The starting design was a 78-residue minibinder that laid two helices across the β-strands of its target, a DUF4440 domain-containing protein from Bacteria candidate phyla. The structures and outcomes described here are predictions from a model, plausible but not verified by experiment.

Target sequence: MPARTPEDCDRLFAEHVNAGDLEALLALYEPGCSLVPADGGVATGHAAIREVLGRLVAMRPAIRTEIVKTLRTGDDLAIVYNDWSMTAKHADGTPIERSGKALEIVRRRADGTWRFAIDDPFARG

Starting binder sequence: MRRYKVRVRNKNGKLIEVTIELEDDDANVTPKELLDRIYEAVQEKLLLKIARSEDEEEREDLWEALAQVRRAFKRLSQ

Structure prediction before any mutation:
């Protein structure tokens, strides 16, 4: 099911990560999207984002999201404030727990569906 | 409503200026609260500018400016 609201992008992200579906995750991102990984830098475009998302999926994460607010601007952009948490596992089975406070820019397509234009998972801490 | 101009110089010497508008109806806003509001507003404006830019070099400059803003505010919060 495609994202029909700005907030759907985060809900669908959680669903696809739980399913381990890398292609469905990538489809939530615009071809020119920028994703800011934990280690710094900026991953721009599907090839770079696939590498980041592939590492995430490999840890078998379970992600929860809480959308704090959404600000729409013009007809085509929204800023989503997403407080998220994650459990996952290292390769040796040792548990991982992480959380972050994201700022996400999402853009509406002509067909009314939304995709990430910028995904900055640690922008607010 | 008050307007603030925030100027950020990136590594290449380019100057990025962002104008933000904040509500002025909070009579007892502490300096820390004001800085937090400025920081949030600047981040929003820079991210929107990046999302609307079709110029790869401009996007890189804006990302650098955002990184500088984030470093500066992290230091001020310690």
């Amino acid at each position: 099911m495609p994202a029909r609201t700005p907030e759907d992008c985060d809900r669908l992200f959680a669903e696809h990560v739980n399913a381990g579906d890398l292609e469905a995750l990538l489809a939530l991102y615009e071809p020119g999207c920028s994703l800011v990984p934990a280690d710094g830098g900026v991953a721009t475009g599907h090839a770079a984002i696939r590498e980041v998302l592939g590492r995430l999926v490999a840890m078998r994460p379970a992600i929860r999201t809480e959308i704090v607010k959404t600000l729409r601007t013009g007809d085509d952009l929204a800023i989503v404030y997403n407080d998220w948490s994650m459990t996952a596992k290292h390769a040796d089975g040792t548990p991982i727990e992480r959380s972050g406070k994201a700022l996400e820019i999402v853009r509406r397509r002509a067909d009314g569906t939304w995709r990430f234009a910028i995904d900055d998972p640690f922008a607010r801490g | 409503m008050r307007r603030y101009k925030v100027r950020v110089r990136n590594k290449n010497g380019k100057l990025i200026e962002v104008t933000i508008e904040l509500e002025d109806d909070d009579a007892n806003v502490t300096p820390k609260e004001l800085l937090d509001r400025i920081y949030e507003a600047v981040q929003e404006k820079l991210l929107l500018k990046i999302a609307r830019s079709e110029d790869e070099e401009e996007r890189e400059d804006l990302w650098e400016a955002l990184a500088q803003v984030r470093r500066a505010f992290k230091r001020l919060s310690q």

The binder's first helix supplied most of the interface. Its Leu47, Leu48, Ile50 and Ala51 covered a hydrophobic patch formed by target Ile79, Leu103, Ile105 and Ile118. On either side, Glu44 hydrogen-bonded to target Tyr81 and Arg52 leaned on target Leu77. From the second helix, Trp63 rested against target Ser34, Val36, Val42 and Ile118, while Arg70 formed a salt bridge with target Asp120.

Each candidate carried substitutions in the binder and was compared with the reference, the best design up to that point. Substitutions came in pairs, so an outcome belongs to both together.

The first candidate, Leu48Trp/Arg70Trp, had a strongly negative predicted effect. The model could no longer place the binder reliably. Leu48 had fitted against target Thr73, Ile79 and Ile105, where a bulky indole may have lacked room, and tryptophan at 70 could not reproduce the salt bridge to target Asp120.

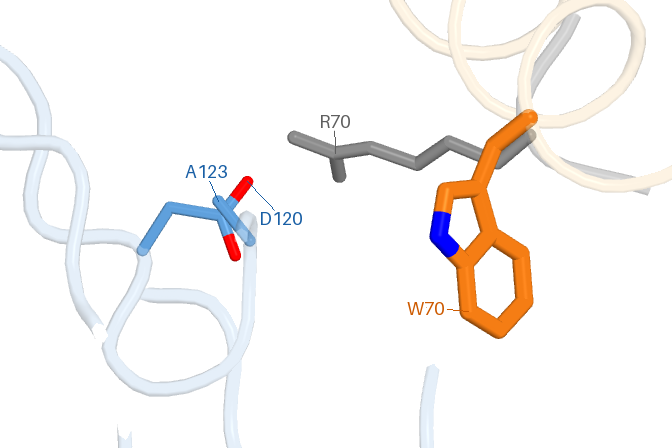
Arg70Trp overlaid on the earlier pose near target Asp120 and Ala123, with the old side chain gray, the new one orange and target residues blue. The close-ups each come from a single predicted structure, whose polar contacts are dashed; a bond that most other predictions lack is treated as absent in the text.

For Glu40Ile/Arg70Ser, the predicted effect was positive. Glu40 had only grazed target Tyr81, whereas isoleucine settled against both that ring and target Arg124, which binder Phe73 now also reached. Ser70 gave up the salt bridge and made no lasting contact. The added nonpolar packing plausibly outweighed that loss, and this candidate became the reference.

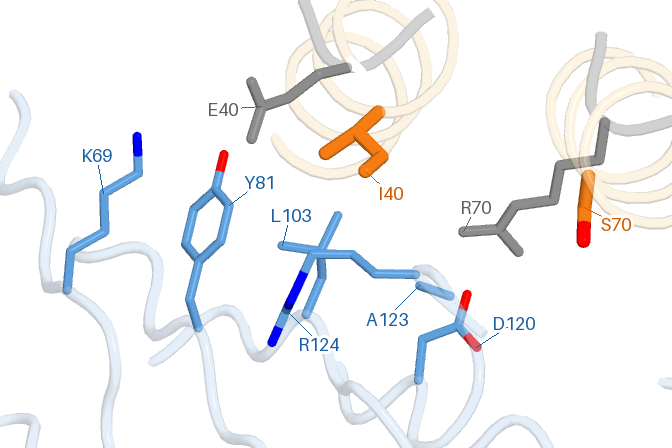
Glu40Ile/Arg70Ser, with target Tyr81, Asp120, Ala123 and Arg124 among the residues shown.

Glu44Asp/Trp63Gln was predicted to have a large negative effect, leaving the binder's position uncertain. Aspartate is one carbon shorter than glutamate and may have fallen short of the hydrogen bond to target Tyr81. Glutamine offered little to replace the broad ring that had covered target Val36 and Val42.

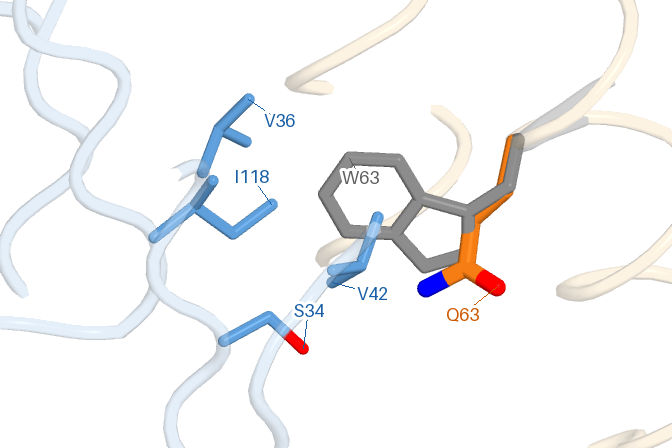
Trp63Gln overlaid on the earlier pose beside target Ser34, Val36, Val42 and Ile118.

With Leu47Tyr/Ala51Ser, the prediction was negative. Tyr47 gained a hydrogen bond to target Asp120 but lost leucine's contact with target Leu103. Ser51 kept its backbone hydrogen bond to target Arg107 and touched target Leu77, while binder Phe73 left target Arg124. The new polar bond apparently did not compensate for the rearranged packing.

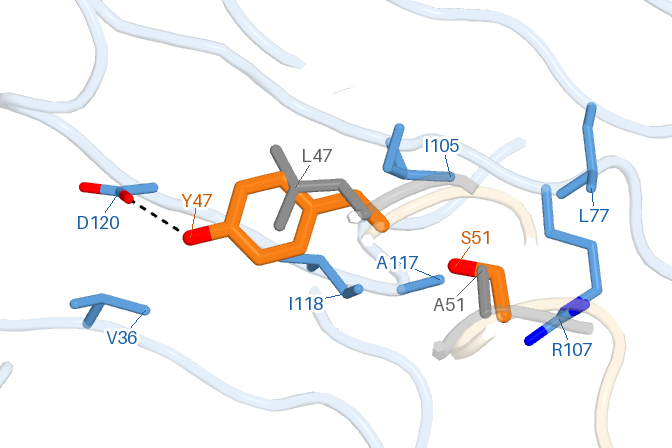
Leu47Tyr/Ala51Ser among target Leu77, Ile105, Arg107, Ile118 and Asp120.

Leu47Tyr/Ala51Leu also had a negative predicted effect. This time Tyr47 reached target Asp120 while keeping Leu103, and Leu51 met target Ile105, Ala117 and Ile118. However, the backbone bond to target Arg107 disappeared, and binder Leu48, Ile50 and Arg52 each lost a contact. The larger side chains may have gained their contacts by displacing their neighbors.

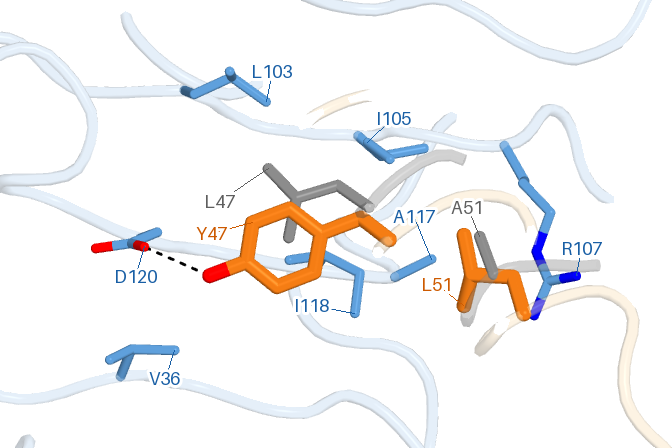
Leu47Tyr/Ala51Leu with target Leu103, Ile105, Arg107, Ala117, Ile118 and Asp120.

The predicted effect of Glu44Leu/Ala51Leu was negative. Leu44 still touched target Ile79 but could not hydrogen-bond to Tyr81. Leu51 lay against target Arg107 and Ile118 without the backbone bond, and binder Leu47, Leu48 and Ile50 each lost a hydrophobic partner. Seeing such losses with both Leu51 candidates suggested that leucine there disturbed the seating of the helix.

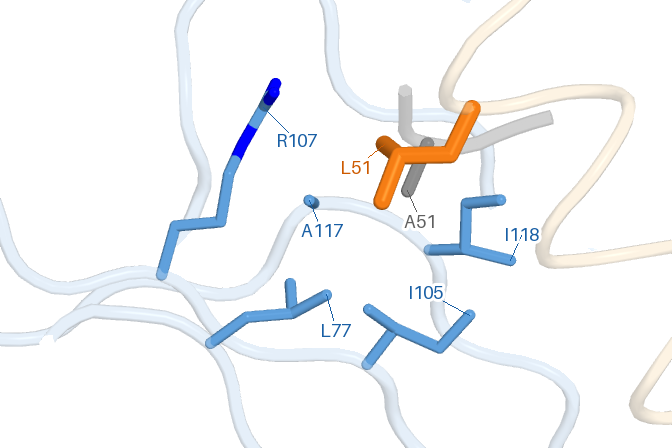
Ala51Leu near target Leu77, Ile105, Arg107, Ala117 and Ile118.

Ile50Met/Arg52Val produced a sharply negative prediction, with no dependable docking arrangement. Ile50 had rested on target Ile118, and Arg52 had lain along target Leu77 while hydrogen-bonding to target Thr73. Methionine is more flexible than isoleucine, and valine has neither the reach nor the polar tip of arginine, so either substitution could have loosened this end of the helix.

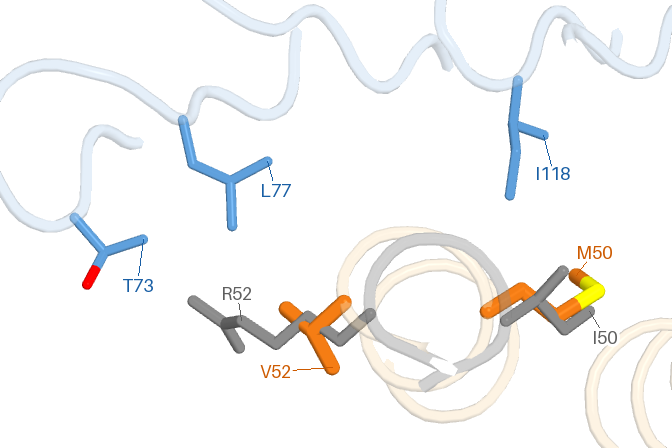
Ile50Met/Arg52Val beside target Thr73, Leu77 and Ile118.

Next came Ile40Leu/Phe73Trp, whose predicted effect was negative. Leu40 preserved the contacts with target Tyr81 and Arg124 and added Leu103. Trp73, in contrast, found no stable partner where phenylalanine had met target Arg124. That loss might have mattered, but with gains elsewhere the contacts did not clearly explain the result.

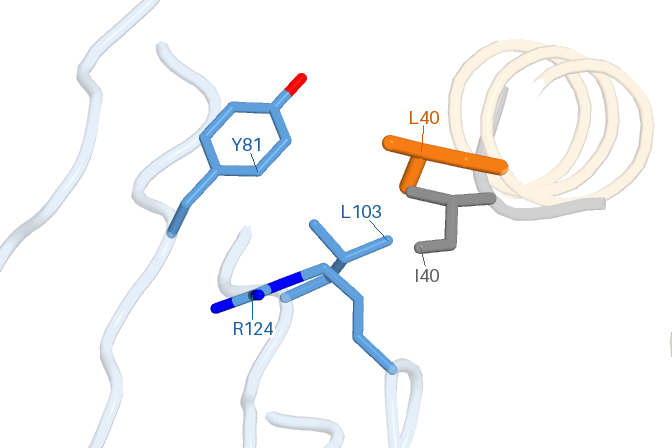
Ile40Leu with target Tyr81, Leu103 and Arg124.

For Leu48His/Lys74Val, the model predicted a strongly negative effect and could not settle on a bound position. Lys74 had only brushed target Phe122, whereas Leu48 had sat against target Ile79 and Ile105. A polar imidazole on that greasy surface was the likelier cause, although the two substitutions were not separated.

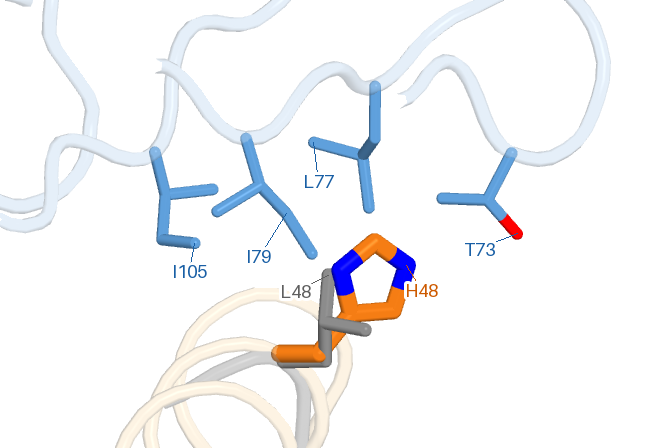
Leu48His overlaid on the earlier pose near target Thr73, Leu77, Ile79 and Ile105.

Leu47Tyr/Arg52Tyr was negative in its predicted effect. Tyr52 kept the contact with target Leu77 and hydrogen-bonded to target Thr73, including its backbone. Tyr47 again bonded to target Asp120 and left Leu103, while binder Leu48 lost target Ile105 and binder Phe73 lost target Arg124. Tyr47 had now fared poorly with several partners, suggesting that leucine fitted this site better.

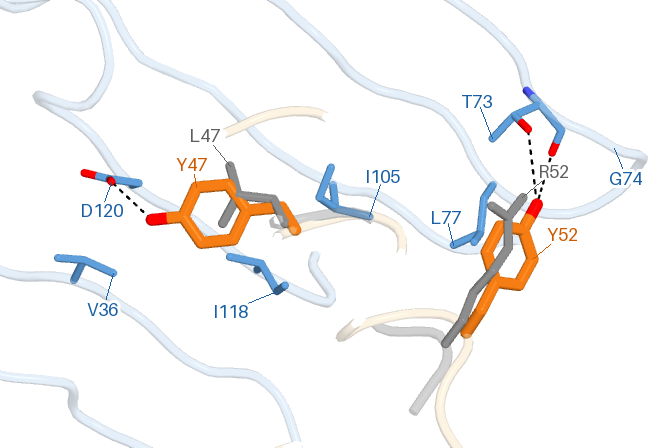
Leu47Tyr/Arg52Tyr with target Thr73, Leu77, Ile105, Ile118 and Asp120.

A large negative effect was predicted for Leu47Trp/Phe73Gln, and no reliable complex emerged. Leu47 had sat at the center of the interface among target Leu103, Ile105 and Ile118, a space that tryptophan may have overfilled. Glutamine at 73 also removed the ring that had met target Arg124.

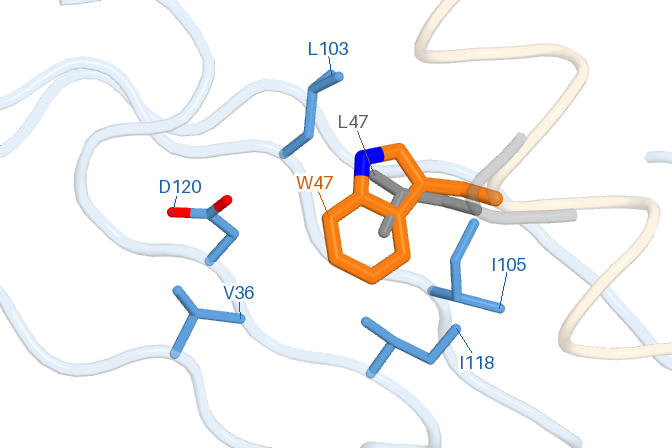
Leu47Trp among target Val36, Leu103, Ile105, Ile118 and Asp120.

With Leu66Tyr/Phe73Leu, the predicted effect was positive. Leu66 had scarcely reached target Asp120, but tyrosine lay against it and donated a hydrogen bond. Leu73 only skimmed target Ala123 and Arg124, while binder Gln43 gained target Leu103. Tyr66 probably helped by giving the aspartate a polar partner without disturbing Leu47. This candidate became the reference, with Ile40 and Ser70 retained.

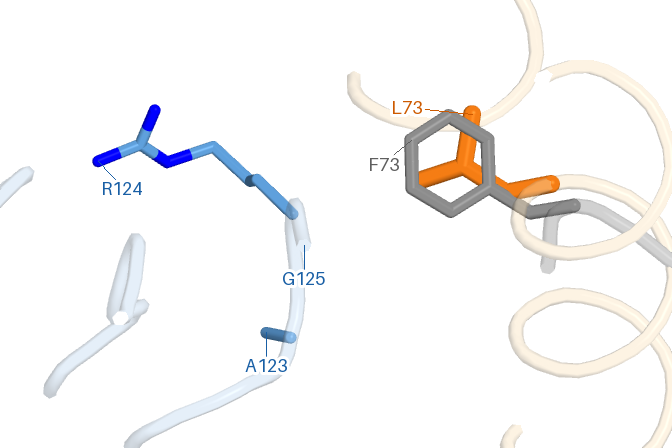
Phe73Leu near target Ala123, Arg124 and Gly125.

Gln43Arg/Glu44Gln gave a negative prediction. Arg43 kept the hydrogen bond to the backbone of target Ala123 and formed a salt bridge with target Asp120, but no longer touched Leu103. Gln44 preserved glutamate's contacts, although a neutral amide may accept a weaker hydrogen bond from target Tyr81. Binder Ile40 also lost that ring, so the salt bridge came with less packing.

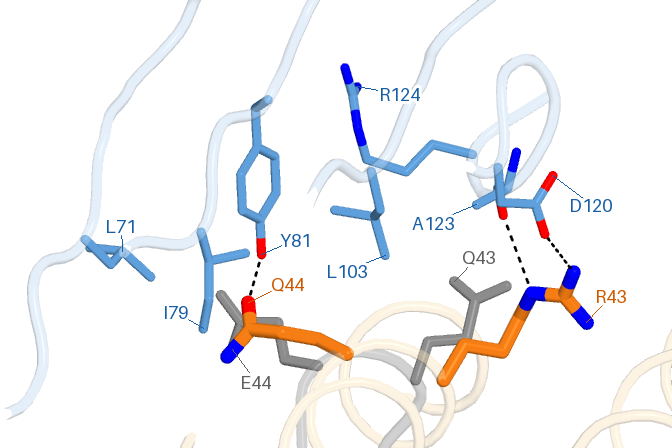
Gln43Arg/Glu44Gln with target Ile79, Tyr81, Leu103, Asp120 and Ala123.

The predicted effect of Ala51Gly/Tyr66Phe was strongly negative, and the binder lacked a well-defined placement. Phenylalanine removed the hydroxyl that had bonded to target Asp120. Glycine tends to destabilize helices and may have loosened the turn whose backbone bonded to target Arg107.

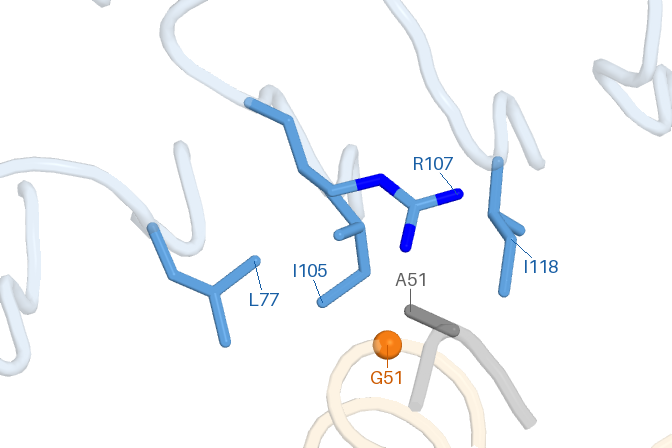
Ala51Gly near target Leu77, Ile105, Arg107 and Ile118.

Ala51Val/Tyr66Arg was predicted to be roughly neutral. Val51 exchanged the backbone bond to target Arg107 for contact with target Ile105, and Arg66 replaced tyrosine's hydrogen bond with a salt bridge to the same aspartate. Binder Gln43 and Leu47 gained contacts while Ile40 lost one. These exchanges seemed to balance, and the reference stayed unchanged.

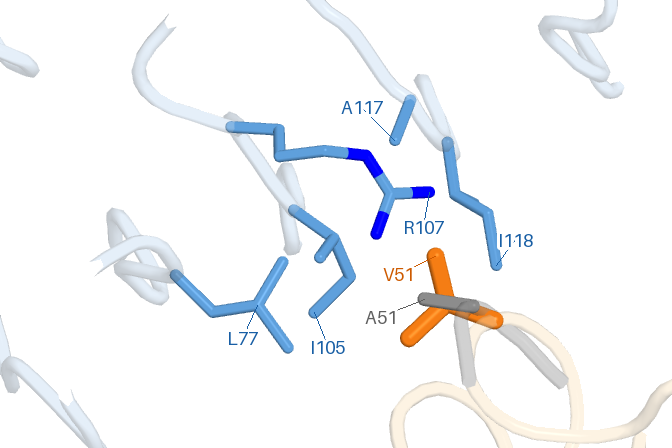
Ala51Val near target Leu77, Ile105, Arg107, Ala117 and Ile118.

For Ala51Arg/Trp63Tyr, the prediction was heavily negative, with no trustworthy bound structure. Arginine at 51 would have brought a long, positive side chain close to target Arg107, risking crowding and repulsion. Tyrosine offered a smaller ring to the target surface that Trp63 had covered.

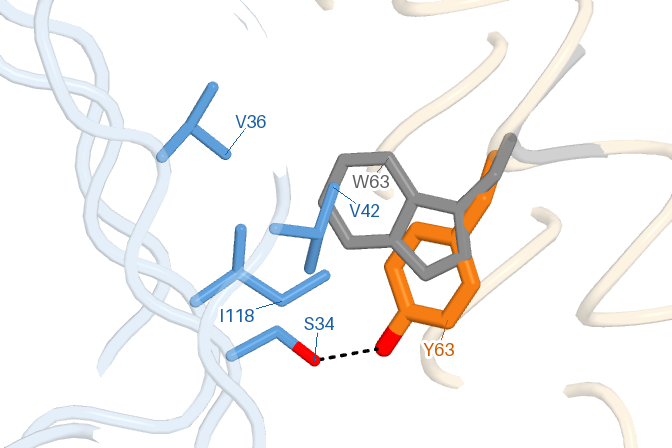
Trp63Tyr beside target Ser34, Val36, Val42 and Ile118.

Gln43Tyr/Arg52Val had a large negative predicted effect. Tyr43 touched target Leu103 and Ala123 but lost the hydrogen bond to the latter's backbone. Val52 hardly reached target Leu77, although binder Leu48 picked up that contact. Both candidates containing Val52 had fared very poorly, hinting that this position needed a longer side chain.

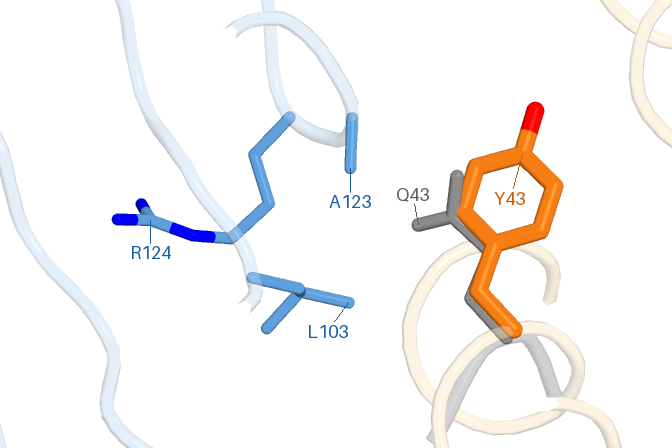
Gln43Tyr with target Leu103, Ala123 and Arg124.

The predicted effect of Ile40Leu/Trp63Tyr was negative. Leu40 traded target Tyr81 for Leu103. Tyr63 hydrogen-bonded to target Ser34 and kept Val42, but lost Val36 and Ile118, so reduced hydrophobic coverage was a plausible cost. Because a complex was still modelled with Tyr63, Arg51 probably contributed to the more severe outcome of Ala51Arg/Trp63Tyr.

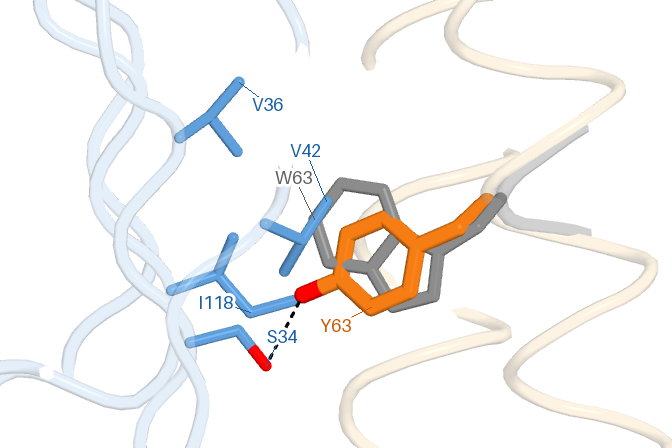
Trp63Tyr with target Ser34, Val36, Val42 and Ile118.

The best design overall was the Leu66Tyr/Phe73Leu candidate, which differed from the start by Glu40Ile/Leu66Tyr/Arg70Ser/Phe73Leu. Their combined predicted effect was strongly positive, and the interface was modelled with confidence.

Final binder sequence: MRRYKVRVRNKNGKLIEVTIELEDDDANVTPKELLDRIYIAVQEKLLLKIARSEDEEEREDLWEAYAQVSRALKRLSQ

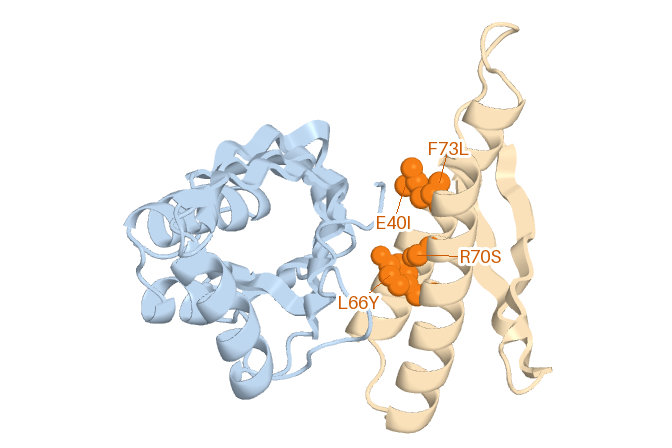
The final complex, with the target pale blue, the binder pale orange and the side chains that differ from the start shown as orange spheres.

For this target, the predictions favored a hydrophobic core of moderate-sized side chains: binder Leu47, Leu48 and Ile50 against target Ile79, Leu103, Ile105 and Ile118. Position 51 was best kept small, as alanine, though valine was tolerated alongside Arg66. Isoleucine at 40 extended the packing to target Tyr81 and Arg124, and tryptophan at 63 gave broad coverage of target Val36, Val42 and Ile118.

Around that core, the predictions favored Gln43 bonding to the backbone of target Ala123, Glu44 bonding to target Tyr81, and a long side chain such as Arg52 along target Leu77. Target Asp120 appeared well served by a hydrogen-bond donor at binder position 66, tyrosine or possibly arginine, while the salt bridge from position 70 was dispensable.

With the caution that no substitution was tested alone, the predictions argued against aromatic rings at 47 or 48, glycine or long side chains at 51, valine at 52 and smaller residues at 63. They also disfavored new polar bonds that came at the expense of existing hydrophobic packing.